# A nanobody against a phage tail assembly chaperone

The target is a phage tail assembly chaperone protein (E, or 41 or 14) from Negativicutes, possibly a single domain of it. The site spans helices and adjoining loops, mixing charged and polar side chains with hydrophobic ones.

Target sequence: MAEEKQLEKIETVEAEVIDDEKVLKLKKPLSNGKSELVFDFEKINGYTLIRCEKASKKEDPSIAVQSLSQIYQAHVAAAAANVRYDDILSLNASDFTAACLKAQAFLLNTGR

Starting nanobody: QVQLQESGGGLVQPGGSLRLSCAASGRSDGIYFDGWFRQAPGKGREFVASISSDGSNTDYTDSVKGRFTISRDNAKNTMYLQMNNLKPEDTATYYCAREDIPGGPFSEEDVDHWGQGTQVTVSS

Predicted starting complex, target first:
Amino acid sequence: MAEEKQLEKIETVEAEVIDDEKVLKLKKPLSNGKSELVFDFEKINGYTLIRCEKASKKEDPSIAVQSLSQIYQAHVAAAAANVRYDDILSLNASDFTAACLKAQAFLLNTGR
Amino acid sequence: QVQLQESGGGLVQPGGSLRLSCAASGRSDGIYFDGWFRQAPGKGREFVASISSDGSNTDYTDSVKGRFTISRDNAKNTMYLQMNNLKPEDTATYYCAREDIPGGPFSEEDVDHWGQGTQVTVSS
């Protein structure tokens, strides 16, 4: 009885941690009704990163370090969540910052 | 070297339905948006609908909302446009399109790959 409940609790915590790392629940849905973003950074390749860089430099040519720019991070976040860059810009400030931070963590992870 | 090929166009009466298909060949890995544009005689190409590469994010121009449904089957590398309750103003050449990385609105100047076009004619 107690052991079975402890095992279920452990499995639930692991599932929630995995979901939290991949998922951002939006405080306000996107215009198409989407209420969460699911980030899949494993599909991001060098082609995607270079095209994101081109887009961010077009918007702000003065960016010196792309991986630290919220503009670049927002482009990468949009790609990972399969939404448009304008969707990321439309998020409220805390959700926008959270999306950018997920992209930043991916871009700066030296173990990857 | 992505190649897009449309099919399913034709002549249909007002109120009828058609389903367009867009088969992709070549490299289809990664992040992109696919969609449909249409061009009536004497007019520019206009956006109709778009879908993300994983199918989770769709959008439509206002005039087709509720009548058209975009979908995809990634096992077949094929995108579809189900067009219901067709009207004479839907008459156009329909083009499938791919944008390799979406920035703002899915716009003609941002399309990286175009299909050849398929004619849809809605007439009595």

Numbering runs sequentially along each chain and follows no antibody scheme. All structures and changes in binding here are predictions; nothing has been measured. Each design is built on the baseline, the best design so far, and compared with it.

## The CDR loops along the helices

The first design combines I31V in CDR1 with D100L in CDR3. Binder I31 rests against target K43 and A79, while D100 hydrogen-bonds to target Y47 and lies against R51. Computed binding goes up, and both edits enter the baseline. V31 keeps the same partners. L100 leaves target Y47 but stays on R51, and binder D29 picks up contacts with both. Leucine may suit the arginine's aliphatic stem, though either edit could be responsible.

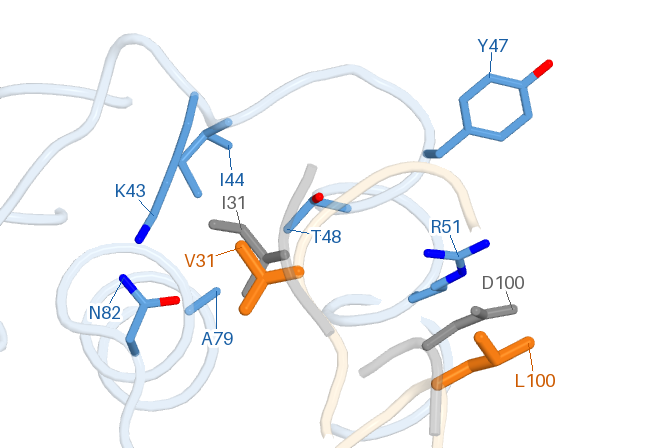
I31V and D100L near target K43, Y47, R51 and A79, with old side chains gray, new ones orange and target residues blue. These views use one predicted model apiece and draw its polar contacts as dashes; a bond that most other predictions lack is treated as absent in the text.

Next come D54N in CDR2 and G103T in CDR3. D54 hydrogen-bonds to target N82, and G103 pairs its backbone with that of target Y85 and D86. Computed binding rises sharply, and both edits are kept. N54 holds target N82 through a backbone hydrogen bond; T103 preserves the pairing and adds packing against Y85. Binder D29 gains a salt bridge to target R51, and binder R27 replaces it on Y47. Extra packing is a plausible contributor, but the edits are not tested separately.

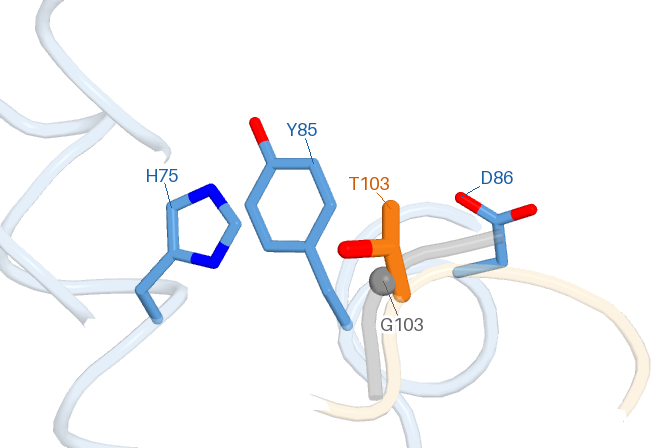
G103T beside target H75, Y85 and D86.

S50T and L100V alter a CDR2 serine that grazes target R84 and the leucine on target R51. The pair is expected to hurt, so the baseline stands. T50 has no lasting contact, while V100 still meets R51, perhaps covering it less well with its shorter side chain.

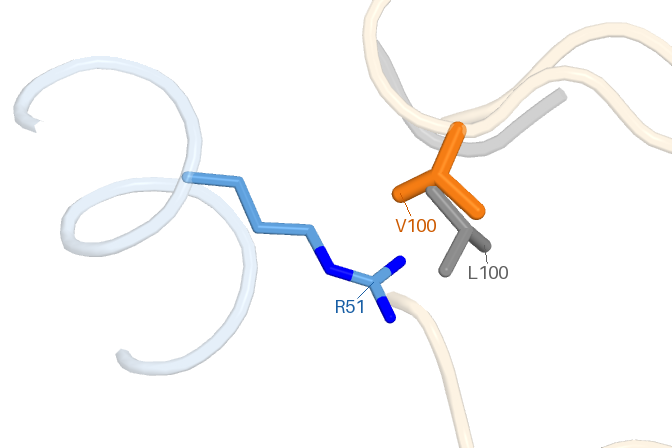
L100V beside target R51.

G30R and L100N change that leucine again, along with a CDR1 glycine that brushes target K43, N45 and T48. Computed binding drops steeply. R30 makes only glancing contacts and N100 stays on target R51, but CDR1 loses interactions with target I44, Y47 and T48. Replacing glycine may distort the loop, and the polar asparagine may cost something too.

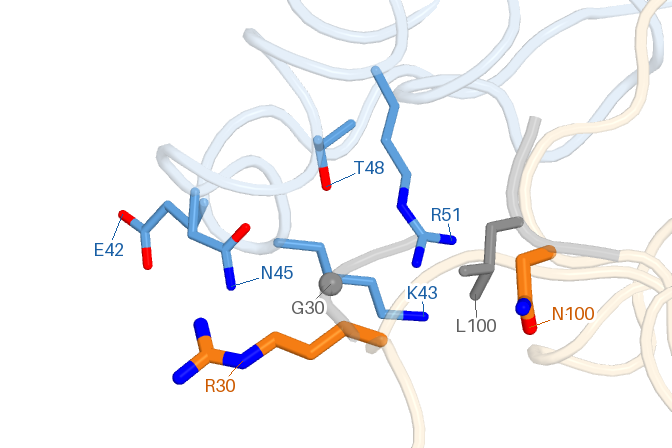
G30R and L100N with target E42, K43, N45, T48 and R51.

Another design pairs G30K with V31E. Next to the lightly engaged glycine, V31 sits against target K43, I44 and A79 and makes a backbone hydrogen bond to T48. This is expected to hurt badly. E31 gains a hydrogen bond to target N82 but gives up K43 and T48. A carboxylate probably fits poorly against nonpolar I44 and A79, although the lost glycine is again a suspect.

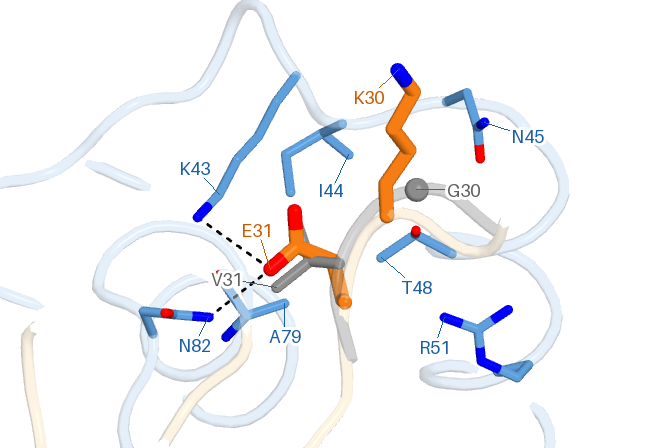
G30K and V31E with target K43, I44, T48, A79 and N82.

## Around the target's N82 to R84 loop

P102F is a single edit in CDR3, where the proline lies against target R84 and pairs its backbone with Y85. Computed binding goes up, and F102 joins the baseline. It retains both interactions and also reaches target A79. The added hydrophobic contact seems to outweigh losses elsewhere, including the packing of binder F106 on target R84.

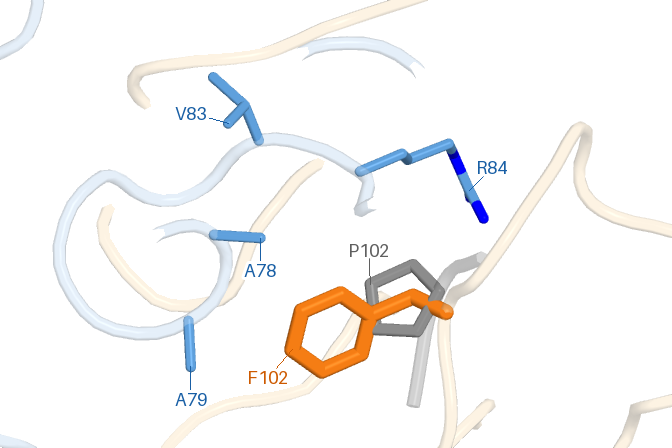
P102F among target A78, A79, V83 and R84.

F33H replaces a CDR1 ring that spans target N82, V83 and R84. Predicted binding falls a long way. H33 hydrogen-bonds to R84 but packs only against V83. With no second edit involved, this suggests that broad nonpolar coverage is worth more here than an added polar bond.

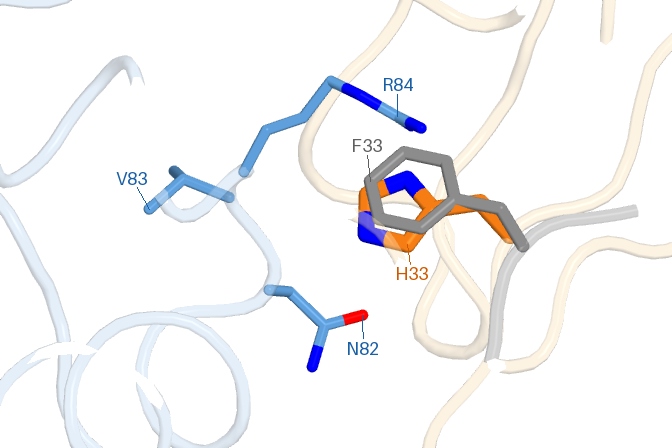
F33H against target N82, V83 and R84.

F33Q and N54H change the same ring together with the asparagine that holds target N82. The expected loss is large. No reliable bound arrangement emerges, so contacts cannot explain it, though it agrees with the cost of removing F33 alone.

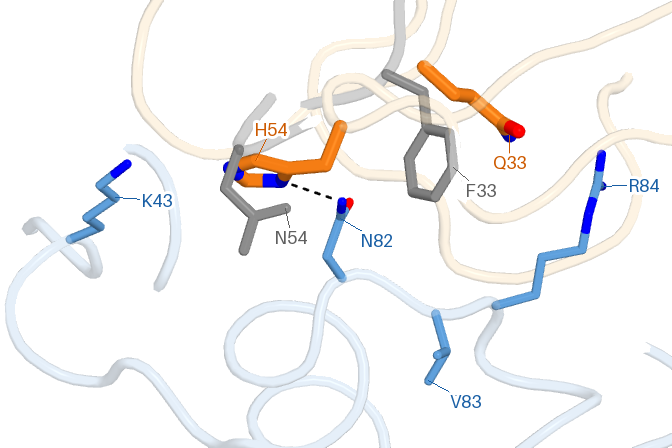
F33Q and N54H with target K43, N82, V83 and R84.

Further along CDR3, P105D and F106G replace residues that now only skim target R84 and, for the proline, D86. Computed binding goes down sharply. The new residues are just as peripheral, but binder F102 loses its packing on target R84, and T103 its backbone bond to target Y85. Removing a proline and adding a glycine may loosen the loop that presents them.

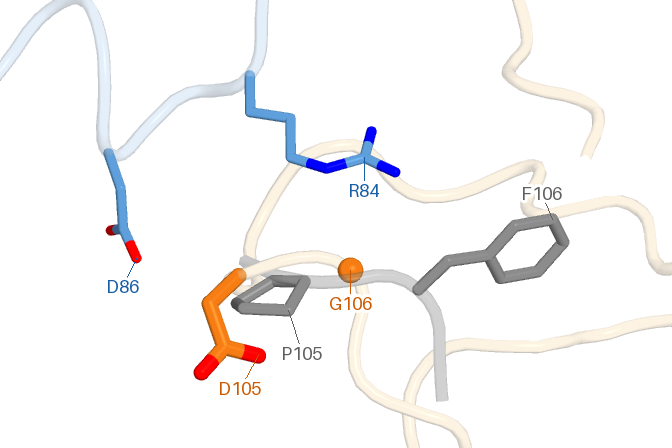
P105D and F106G near target R84 and D86.

F106H changes only the ring at the edge of target R84. It is expected to hurt, even though histidine makes fuller contact with that arginine. The contacts offer no clear reason.

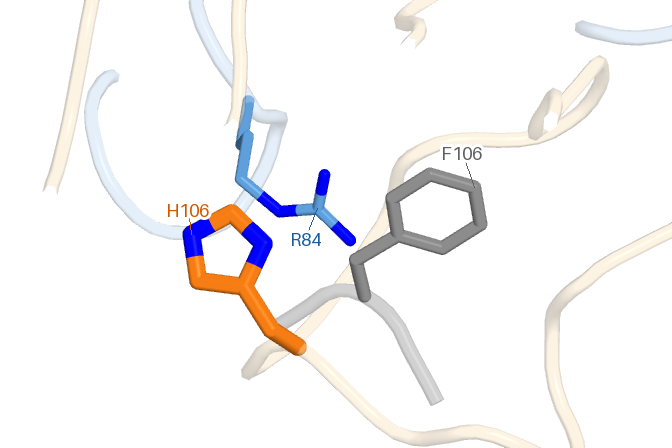
F106H beside target R84.

F106I puts an aliphatic side chain in the same loosely touching spot. Computed binding is essentially unchanged, and the baseline keeps F106. I106 also just skims target R84, so hydrophobic character may matter more here than a ring does.

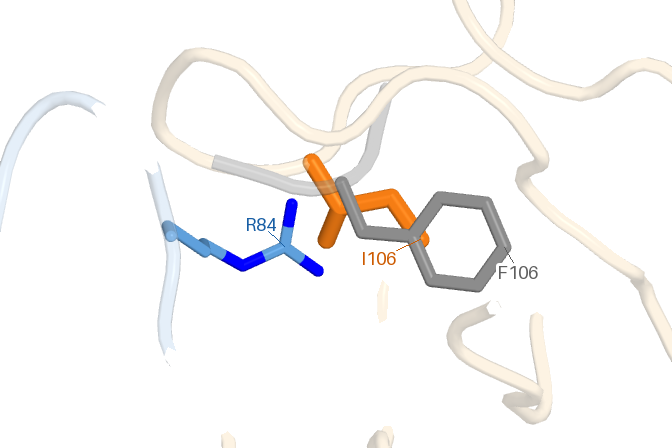
F106I beside target R84.

In CDR2, N54L replaces the asparagine that lies on target N82 and makes a backbone hydrogen bond to it. Computed binding goes down. Leucine keeps both interactions and even reaches target K43, so lost contacts are not the explanation. This position may simply prefer a polar side chain.

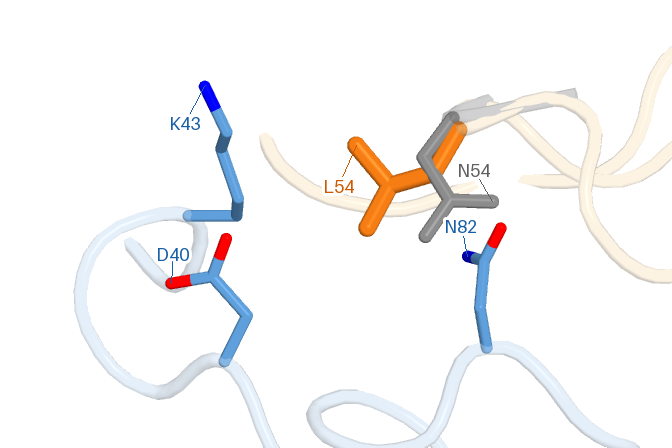
N54L with target D40, K43 and N82.

F33I and S50Q edit the ring covering target N82 through R84 and the serine at the fringe of R84. Together they are expected to hurt greatly, and the nanobody cannot be placed with confidence. A branched hydrophobe may be no substitute for the flat ring, but the larger residue at binder position 50 could also be at fault.

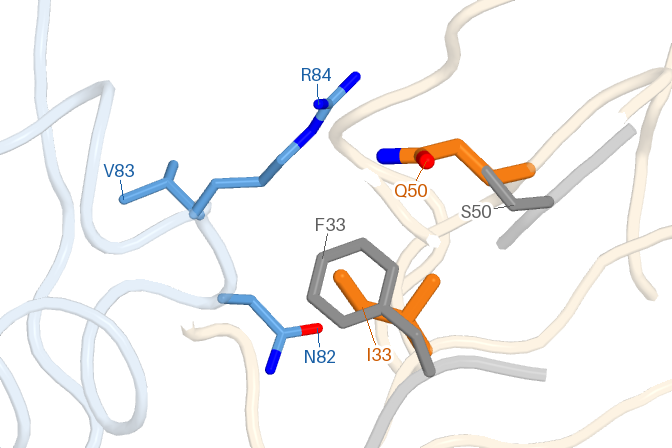
F33I and S50Q with target N82, V83 and R84.

## The helix carrying target R51

I101Y comes with P105D. Binder I101 leans on target R51 and K54, while P105 lightly touches target R84 and D86. Computed binding falls steeply. Neither new residue holds a stable contact, the nanobody shifts, and CDR1 loses its hydrogen bonds to target T48. Tyrosine may be too bulky, though P105D also appears in an earlier large loss.

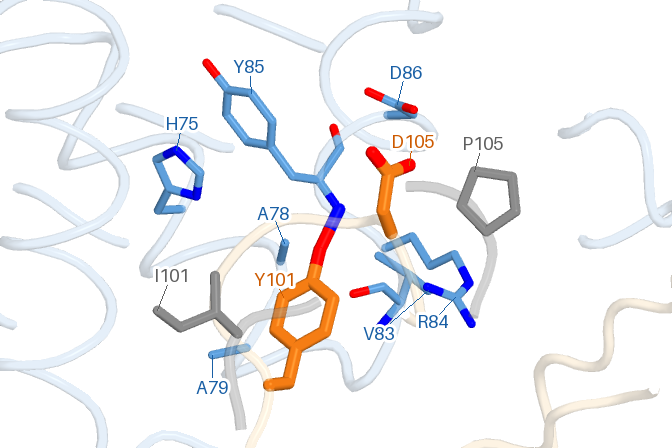
I101Y and P105D with target H75, A79, R84, Y85 and D86.

R27S and L100I both lie near target R51. Binder R27 rests on target Y47, close to the like charge of R51, and L100 contacts R51 directly. Predicted binding is much weaker. I100 keeps its contact, but S27 disengages and the CDR1 bonds to target T48 disappear. Any relief of charge repulsion seems too small to offset lost packing or the changed branching at binder position 100.

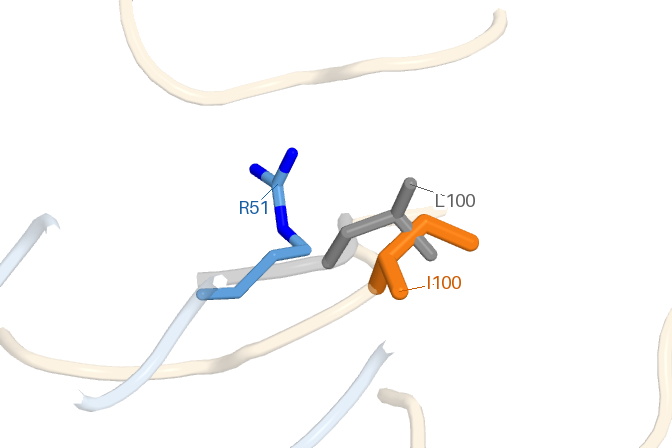
L100I beside target R51.

S28V and I101Q replace a serine with a backbone hydrogen bond to target N45 and the isoleucine on target R51 and K54. A large drop in computed binding follows. V28 has no steady partner, Q101 only brushes the surface, and binder D29 loses its bond to target T48. Both edits weaken contacts, so either could account for the result.

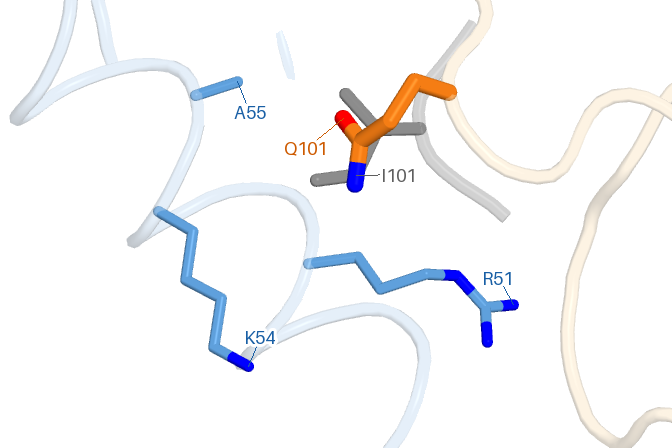
I101Q near target R51, K54 and A55.

## The CDR2 edge

S56T and N57D alter neighbours: S56 grazes target K34, A81 and N82, and N57 hydrogen-bonds to the backbone of N82. The design is expected to hurt considerably. T56 and D57 find hydrogen bonds to target K34 and N32, respectively, but the bond to the N82 backbone goes and D57 sits near target D87. Losing the amide donor and bringing like charges together probably outweigh the gains.

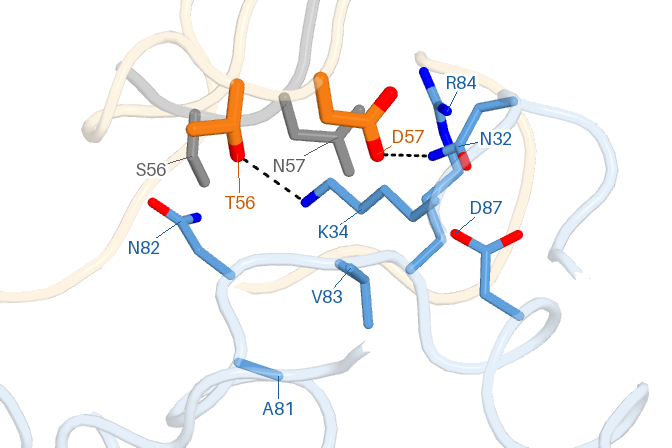
S56T and N57D with target N32, K34, N82 and D87.

## What this target wants

The best design carries I31V, D54N, D100L, P102F and G103T. Its computed binding is far better than that of the starting nanobody, and its interface is confidently predicted.

Final sequence: QVQLQESGGGLVQPGGSLRLSCAASGRSDGVYFDGWFRQAPGKGREFVASISSNGSNTDYTDSVKGRFTISRDNAKNTMYLQMNNLKPEDTATYYCARELIFTGPFSEEDVDHWGQGTQVTVSS

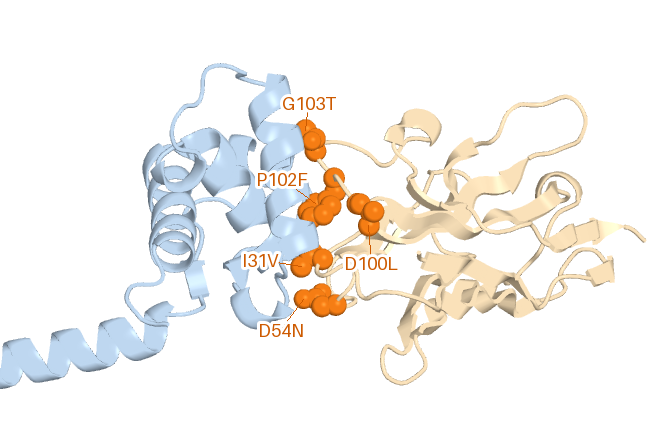
The final complex, with the target pale blue, the binder pale orange and side chains that differ from the start as orange spheres.

The predictions favor phenylalanine at binder positions 33 and 102, covering target A79 and N82 through R84; both preferences rest on single edits. Alongside them, the binder's F102 and T103 pair backbones with the target's Y85 and D86 segment, and binder E99 forms a salt bridge with target R84. Around target N82, neutral polar residues are favored, notably binder N54 and N57.

On the helical side, paired edits point less firmly to aliphatic side chains: V31 against target K43, I44 and A79, and L100 and I101 along target R51, whose charge binder D29 answers. The predictions also favor keeping binder R27, S28, G30 and P105, with a hydrophobic residue at 106, even where direct contact is slight. They disfavor polar replacements in the hydrophobic contacts, an acid near target D87, and edits that disturb the backbone hydrogen bonds to target T48 or Y85.